Client: A methionine lies amid the strands of this site, its greasy side chain flanked by threonines and lysines. How should a binder cover it? The target is a DUF4251 domain-containing protein from Bergeyella zoohelcum: MKKIFFVLIFGLSLGAKAQYGTLLRTLERLEKRRGLVQSPIDIQWDGRKFIHIQVSPEGIVEKKILSFDKDKVTLMEVYDDEKNGKITTNLFHGDFVFTRKNILNVRMTYMEKKQMNIPQSLTFLLNQQDDVYYLIESVSKQKWIDQEAITRKNKSKNKK

The starting minibinder is: MKYDALYKLSLEELKKLEKEVKSRIDAKDNEPYYIPGFEPVPPEDLENLRQYIADIIAFKELEEAQ

This is the structural model for those sequences.
């Protein structure tokens, strides 16, 4: 009983990095076995959020979220320096277009309500493994995982 | 950005705050919105504030997921 309780507490203390990492590892395994999905993906974009998390070499946790609201997109970046108790956030606003059903182009034109001199552009491939939607950023190959995939997994664990 | 301190709030506090901000937006109230410890939020900034809160909630839900 004590060992089981310790494992549960230890798991909760790992936070968002561990939850994201578990899903990322699963997606990478399925990609290696099945390849990328080539068929059209039917997804509701309005209200959807995609999350990317990584740890910099300095140990700063970098959390990013793309949020889609009708014809608009926002990007929030969070830089969490847990060692120094410092959190910095940036919020970008922009628009998006699809080149094809699976290729998403995002253009951020405002940062913190100020128009950017040089817009930030990002290109993603939309993909899906089982019930998990995710974006693959074209240059970095970083994966951004649908928030609903994480929340659904959470509710399944906490279901009474 | 000046809403950085919102990240220090608990998930429950943020969800309550988001409901209050959504309600204020839907009511089209032209009064500034007051959050203890923050500058008054003009009505034209409420949608930006709502987006901040919603995204922080998303991160905190991810962080609290097992």
């Amino acid at each position: 009983m004590k060992k089981i309780f310790f494992v549960l507490i230890f798991g909760l203390s790992l936070g968002a990095k561990a939850q994201y990492g578990t899903l990322l590892r699963t997606l990478e395994r399925l990609e290696k076995r099945r390849g990328l999905v080539q068929s059209p993906i039917d997804i509701q974009w309005d209200g959807r959020k995609f999350i990317h998390i990584q740890v910099s070499p300095e140990g700063i946790v970098e959390k990013k979220i793309l949020s889609f609201d009708k014809d608009k997109v926002t990007l929030m970046e969070v830089y969490d320096d847990e060692k120094n108790g410092k959190i910095t956030t940036n919020l970008f606003h922009g628009d998006f277009v699809f080149t094809r059903k699976n290729i998403l182009n995002v253009r951020m034109t405002y940062m913190e309500k100020k128009q950017m001199n040089i817009p930030q552009s990002l290109t993603f491939l939309l993909n899906q493994q089982d019930d998990v939607y995710y974006l693959i950023e074209s240059v970095s190959k970083q994966k951004w995982i649908d928030q609903e995939a994480i929340t659904r997994k959470n509710k399944s664990k906490n279901k009474k | 950005m000046k809403y950085d301190a919102l990240y220090k709030l608990s998930l429950e506090e943020l969800k309550k705050l988001e409901k209050e901000v959504k309600s204020r937006i839907d009511a089209k109230d032209n009064e500034p919105y007051y959050i203890p410890g923050f500058e008054p939020v003009p009505p034209e900034d409420l949608e930006n504030l709502r987006q901040y809160i919603a995204d922080i909630i998303a991160f905190k839900e991810l962080e609290e997921a097992q």

Consultant: All structures and binding outcomes here come from computation, and none from measurement. That methionine is target Met76. The binder lays its third helix across it, while its first helix reaches the strand carrying target Thr89.

Client: The first step makes the binder mutations Ala54Ser and Asp55Asn, in the third helix. Ala54 grazes target Lys49. Asp55 forms a salt bridge with that lysine, hydrogen-bonds to target Ser67 and rests on Ile65 and Met76.

Consultant: The pair is predicted to bind far better and becomes the current lead. Both new side chains hydrogen-bond to target Lys49, and Asn55 keeps the aspartate's other partners. A neutral amide may be easier to bury beside hydrophobic residues, though neither mutation can be credited alone.

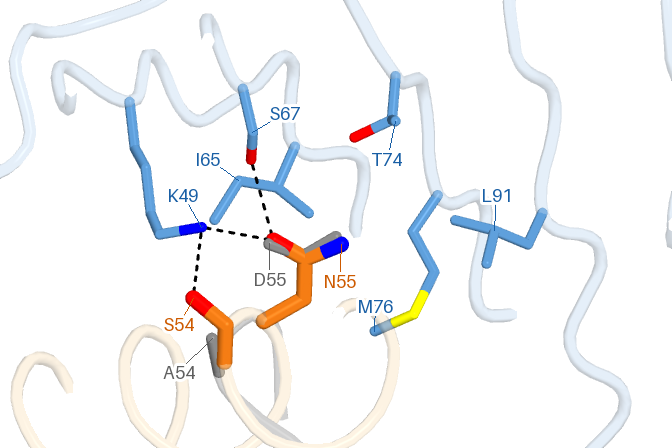
Asp55Asn and Ala54Ser near target Lys49, Ser67 and Met76, with old side chains gray, new ones orange and target residues blue. Dashes in these pictures mark polar contacts in a single prediction; a bond that most other predictions lack is treated as absent in the text.

Client: What about Tyr7Arg with Asn55Trp? Tyr7, in the first helix, touches target Ile87 and hydrogen-bonds to Thr89, while Asn55 bonds to target Lys49 and Ser67.

Consultant: Expected affinity is about the same, so the current lead stays. Arg7 finds no lasting partner, and Trp55 spreads over target Lys63, Ile65, Met76 and Val78. Added packing may offset the lost hydrogen bonds.

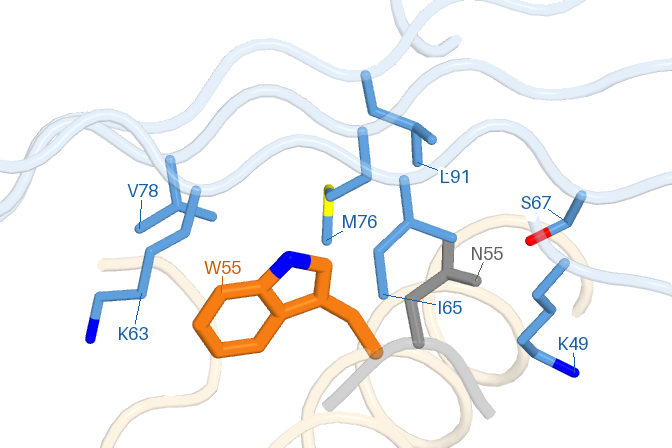
Asn55Trp among target Lys63, Ile65, Met76 and Val78.

Client: And Ile56Val with Ala65Arg, both in the third helix? Ile56 brushes target Met76, and Ala65 sits against target Asn154.

Consultant: This variant is predicted to bind worse. Val56 still brushes the methionine, but Arg65 holds no stable contact. Arginine may be too long to settle against the target's helix there.

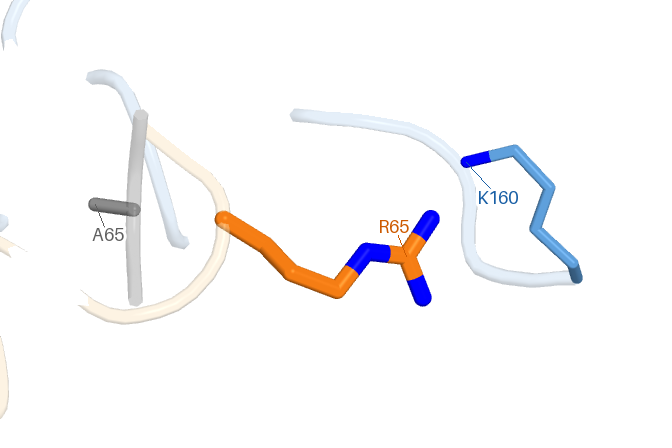
Ala65Arg with target Lys160, the old binder laid onto the new pose.

Client: Next come Asp45Val and Ala65Gln. Asp45, early in the third helix, makes a salt bridge with target Lys113, and Ala65 meets target Asn154.

Consultant: They are expected to reduce affinity greatly. No reliable placement of the binder emerges, so there are no new contacts to read. Losing the charge pair or crowding position 65 could be responsible.

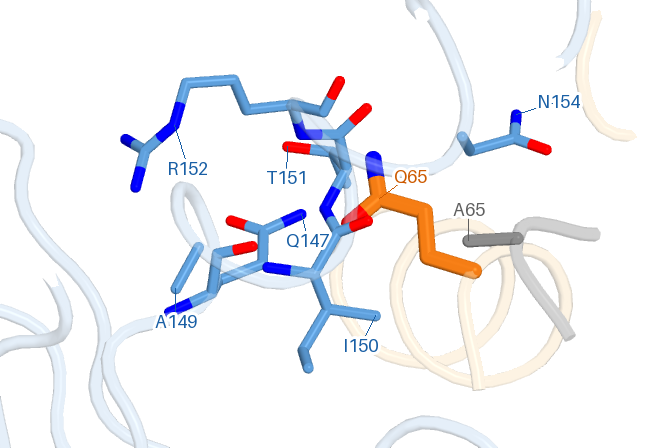
Ala65Gln near target Ile150, Thr151 and Asn154, the variant laid onto the earlier design's pose.

Client: Suppose Ala65Gln comes with Gln51Arg instead. Binder Gln51 lies against target Thr74.

Consultant: That design is also predicted to bind far worse, and its position on the target is uncertain. Suspicion falls on the shared Ala65Gln, although each companion mutation could be harmful itself.

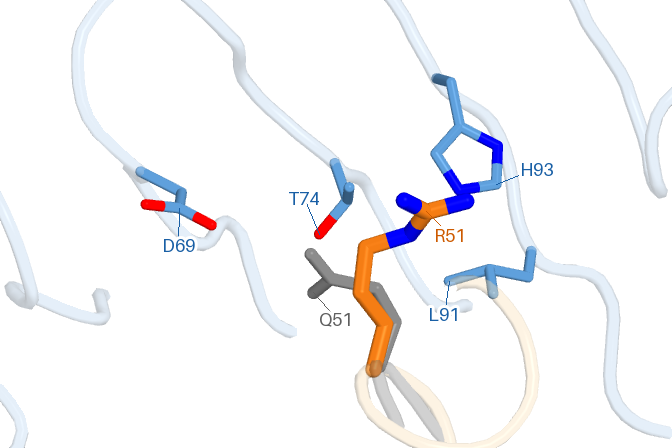
Gln51Arg near target Asp69, Thr74 and His93, the variant laid onto the earlier design's pose.

Client: How about the binder's ends, Met1Tyr and Gln66Glu? Met1 skims target Thr89. Gln66 contacts target Gln19 and Tyr20 and hydrogen-bonds to the backbone of Gly21, Thr22 and Leu23.

Consultant: Predicted binding hardly changes, and neither is kept. Tyr1 pairs its backbone with target Thr89 and leans on Leu91 and Glu112, while Glu66 only grazes target Asn154 and Asn158. A gain at one end may cancel a loss at the other.

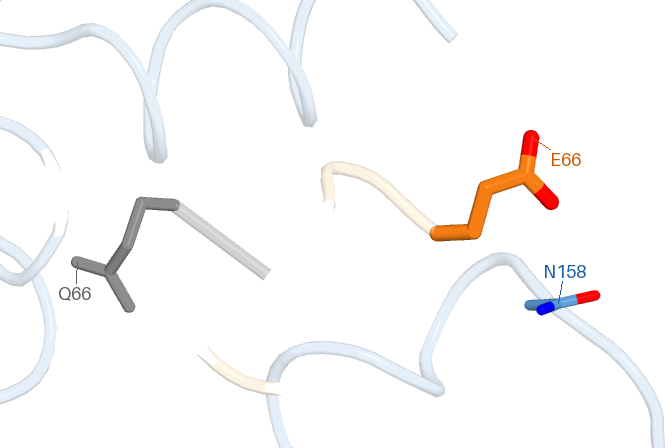
Gln66Glu with target Asn158, the old binder laid onto the new pose.

Client: Then Met1Phe with Phe59Leu? Met1 skims target Thr89, and Phe59, in the third helix, covers target Lys63, Lys64, Ile65, Met76 and Val78.

Consultant: Together they are expected to reduce affinity. Phe1 has no persistent contact, and Leu59 reaches just target Ile51 and Lys63. Thinner coverage of the sheet, with nothing from position 1 in return, may be the cause.

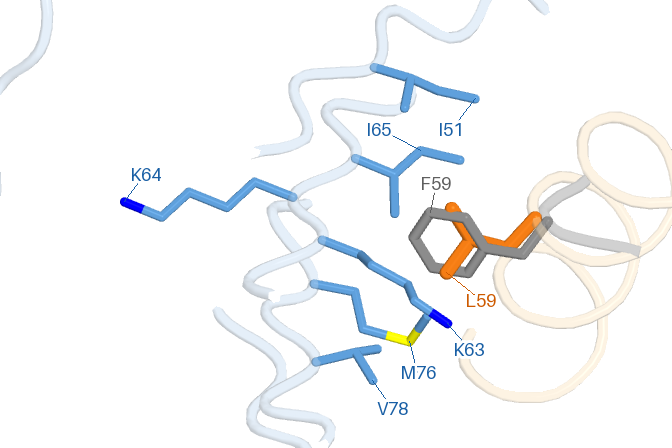
Phe59Leu beside target Ile51, Lys63, Ile65 and Val78.

Client: What of Ser54Thr and Gln66Ile? Ser54 bonds to target Lys49, and Gln66 to the target backbone from Gly21 to Leu23.

Consultant: The result is predicted to bind far worse. Thr54 scarcely reaches the lysine, and Ile66 retains only packing against target Tyr20. Both positions lose hydrogen bonds, which plausibly explains the drop.

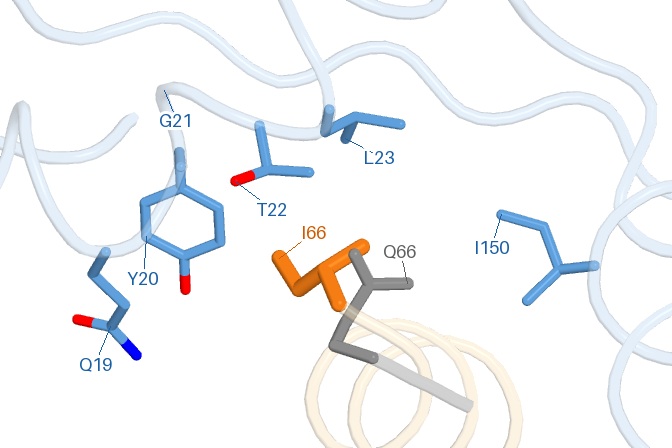
Gln66Ile beside target Tyr20, Gly21, Thr22 and Leu23.

Client: Now Gln51Asp with Phe59Leu. Gln51 touches target Thr74, and Phe59 covers the patch around target Ile65.

Consultant: This step is expected to enhance affinity, and both mutations join the current lead. Asp51 stays on target Thr74 and adds a hydrogen bond to His93, while Leu59 rests on target Lys63 and Ile65. Since the same leucine fares worse alongside Met1Phe, the aspartate's new bond is a plausible source of the gain, though it is not isolated.

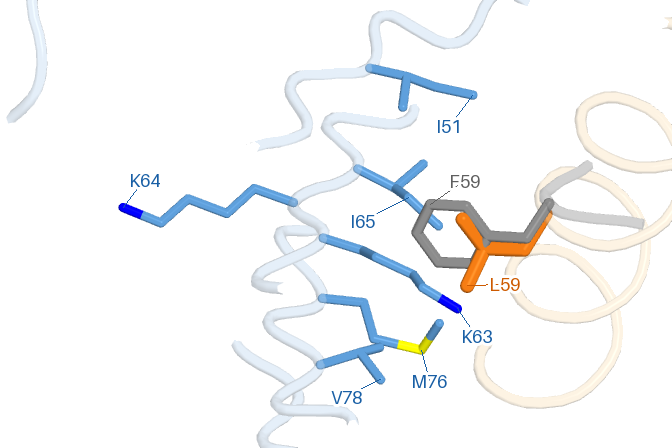
Phe59Leu with target Lys63, Ile65 and Met76.

Client: And Glu31Arg with Ala58Gly? Glu31 is in a loop without regular target contact. Ala58, in the third helix, touches target Lys49, and its backbone bonds to target Gln147.

Consultant: The design is predicted to bind better, so both carry forward. Arg31 remains unengaged, and Gly58 keeps only the backbone bond. Binder Asp51 now presses against target His93, and binder Leu59 reaches target Val78. Perhaps the helix settles closer, but the contacts give no clear explanation.

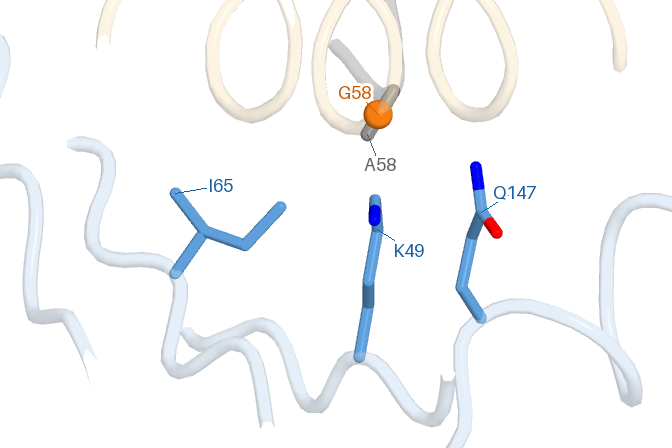
Ala58Gly near target Lys49, Ile65 and Gln147.

Client: What do Asp45Glu and Ala65Ser do? Asp45 pairs with target Lys113, and Ala65 now nestles among target Ile150, Thr151 and Asn154.

Consultant: They are expected to reduce affinity. Glu45 loses the salt bridge, and Ser65 touches only target Asn154. The charge pair may depend on side-chain length, and a hydroxyl may suit that niche less than a plain methyl.

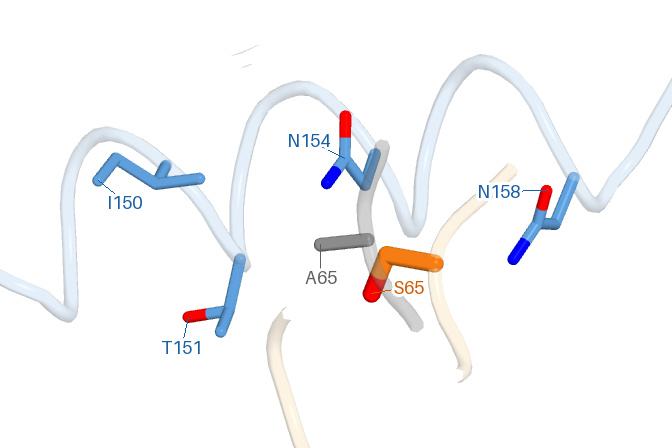
Ala65Ser against target Ile150, Thr151 and Asn154.

Client: Consider Tyr7Leu with Ile56Thr. In the current lead, Tyr7 bonds to target Lys63 and lies on Val78 and Ile87, while Ile56 rests on target Met76.

Consultant: The prediction is for similar binding, so the current lead stands. Leu7 keeps target Val78, and Thr56 grazes the methionine. Binder Lys2 gains hydrogen bonds to target Thr89 and Asn90, which may compensate.

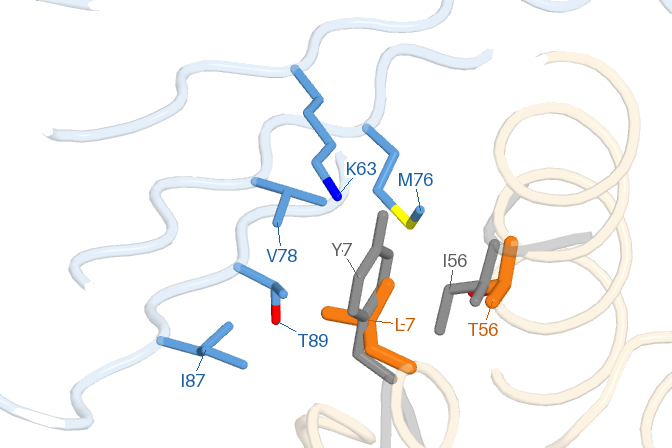
Tyr7Leu and Ile56Thr near target Met76, Val78 and Ile87.

Client: And Glu63Tyr with Glu64Leu, late in the third helix? Binder Glu63 makes a salt bridge with target Lys63 and a hydrogen bond to target Tyr20. Glu64 brushes target Asn154.

Consultant: Expect these to reduce affinity sharply. Tyr63 hydrogen-bonds to the lysine and touches target Ala16, while Leu64 skims target Leu12. The salt bridge is gone and binder Ala65 and Gln66 lose contacts, suggesting that the helix end is displaced.

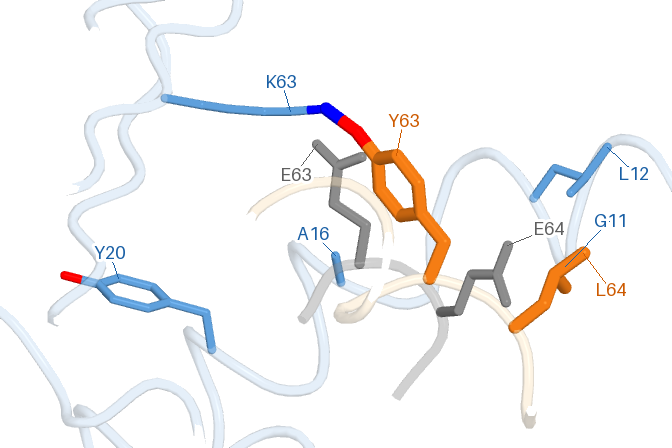
Glu63Tyr and Glu64Leu near target Leu12, Ala16, Tyr20 and Lys63.

Client: How about Asn48Gly and Leu59Tyr? Asn48 lies against target Lys113, and Leu59 against target Ile51, Lys63, Ile65 and Val78.

Consultant: This variant is predicted to bind far worse, with no dependable arrangement of the complex. Glycine might loosen the third helix here, or tyrosine might bury an unpartnered hydroxyl. Ring size alone seems unlikely, since phenylalanine fits in earlier designs.

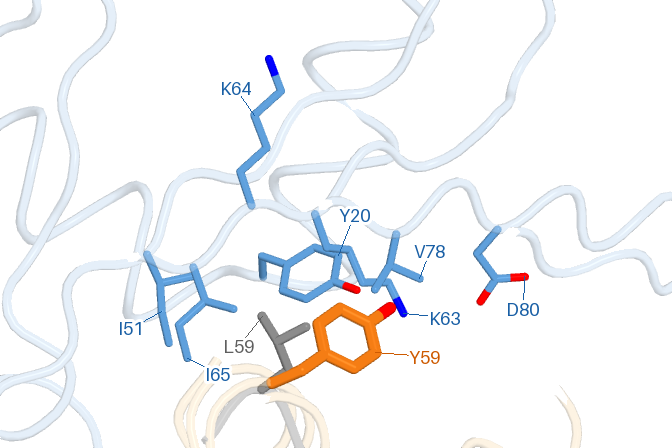
Leu59Tyr near target Ile51, Lys63, Ile65 and Val78, the variant laid onto the earlier design's pose.

Client: Next are Tyr52Gln and Glu63Lys. Tyr52, mid-helix, covers target Met76 and Leu91 and bonds to Thr89 and Glu112. Glu63 engages target Tyr20 and Lys63.

Consultant: Affinity is expected to stay roughly level, and neither is adopted. Gln52 keeps target Leu91 and the bond to Glu112. The binder's new lysine rests on target Tyr20 and bonds to Gln19. These polar contacts may cushion the losses, though they explain the tolerance only partly.

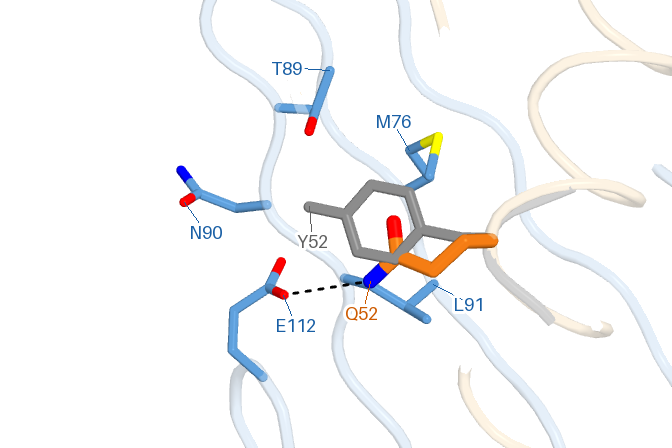
Tyr52Gln among target Met76, Thr89, Leu91 and Glu112.

Client: What about Asp4Leu with Ala65Ser? Asp4, in the first helix, touches target Ile87 and Thr88 and bonds to the side chain and backbone of Thr89. Ala65 occupies its niche by target Ile150.

Consultant: The pair is predicted to bind far worse. Leu4 meets target Phe5 and Ile87, and Ser65 bonds to target Gln19 and touches Thr151. Binder Met1 and Tyr7 also lose hydrogen bonds, so the first helix may slip without its polar anchor. The serine may contribute too.

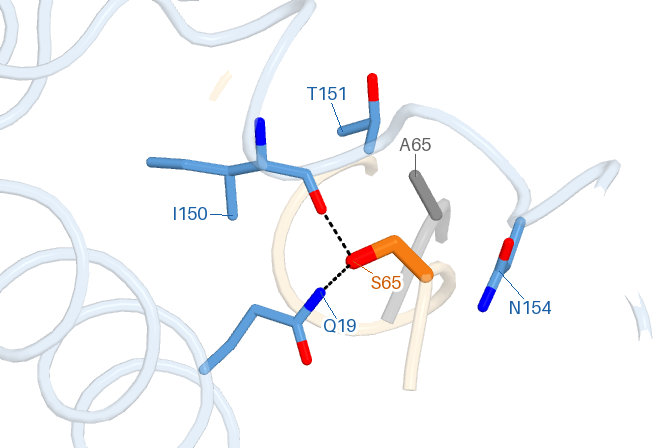
Ala65Ser near target Gln19, Ile150 and Thr151.

Client: And Tyr7Trp with Gln66Tyr? Tyr7 contacts target Lys63, Val78 and Ile87, while Gln66 holds the target backbone just after Tyr20.

Consultant: These mutations are expected to reduce affinity. Trp7 preserves the packing and bonds to target Thr89 instead of Lys63. Tyr66 trades the backbone bonds for contact with target Ile150, which looks the likelier cost.

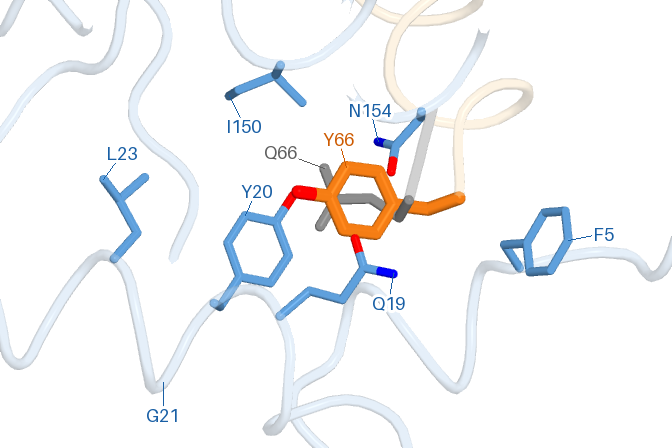
Gln66Tyr near target Tyr20, Gly21, Leu23 and Ile150.

Client: How do Ile56Lys and Glu63Lys fare? Ile56 sits on target Met76, and Glu63 engages target Tyr20 and Lys63.

Consultant: The design is predicted to bind worse. Lys56 hardly reaches the methionine, and the binder's Lys63 keeps only packing on target Tyr20. Because Glu63Lys is tolerated alongside Tyr52Gln, a charge beside the methionine may be the problem.

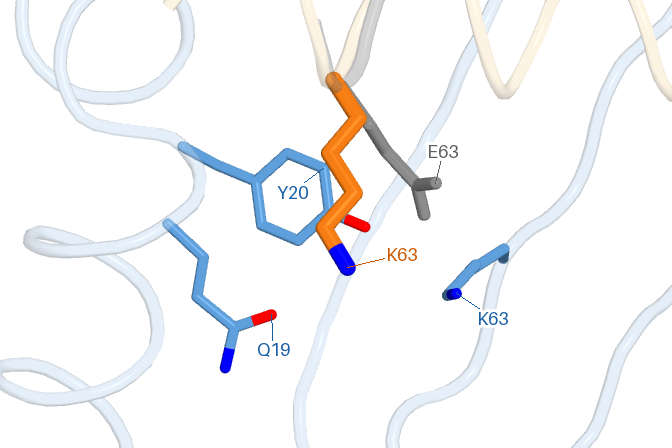
Glu63Lys near target Gln19, Tyr20 and Lys63.

Client: Which design comes out best overall?

Consultant: The one carrying Glu31Arg, Gln51Asp, Ala54Ser, Asp55Asn, Ala58Gly and Phe59Leu. It is predicted to bind far better than the start, with a confidently modelled interface: MKYDALYKLSLEELKKLEKEVKSRIDAKDNRPYYIPGFEPVPPEDLENLRDYISNIIGLKELEEAQ

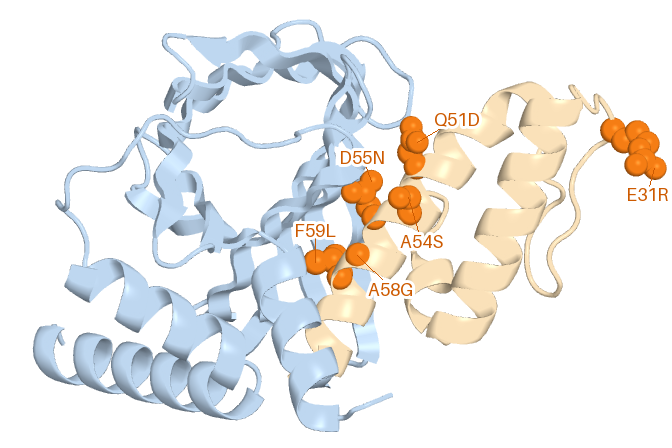
The whole final complex, with the target pale blue, the binder pale orange and side chains that differ from the start as orange spheres.

Client: So what does this target want from a binder?

Consultant: The predictions favor a helix that covers the hydrophobic patch of target Ile65, Met76 and Val78 and hydrogen-bonds around its rim. Binder Tyr52, Ile56 and Leu59 supply the cover, with Leu62 against target Tyr20, Leu23 and Ile150. A neutral amide at binder position 55 serves target Ser67 and Thr74, aspartate at 51 meets target His93, and small residues sit at 54 and 58.

At the edges, they favor binder Asp4 for target Thr89, Asp45 for target Lys113, a compact alanine at 65, and glutamine at 66 for the target backbone. Binder positions 7, 52 and 63 accept some substitutions, as does 55.

They disfavor larger or polar residues at binder position 65, hydrophobic replacements for Asp4, Asp45 or Gln66, lysine at 56, and tyrosine at 59 or 63. Since the mutations all come in pairs, each single-position preference remains an inference.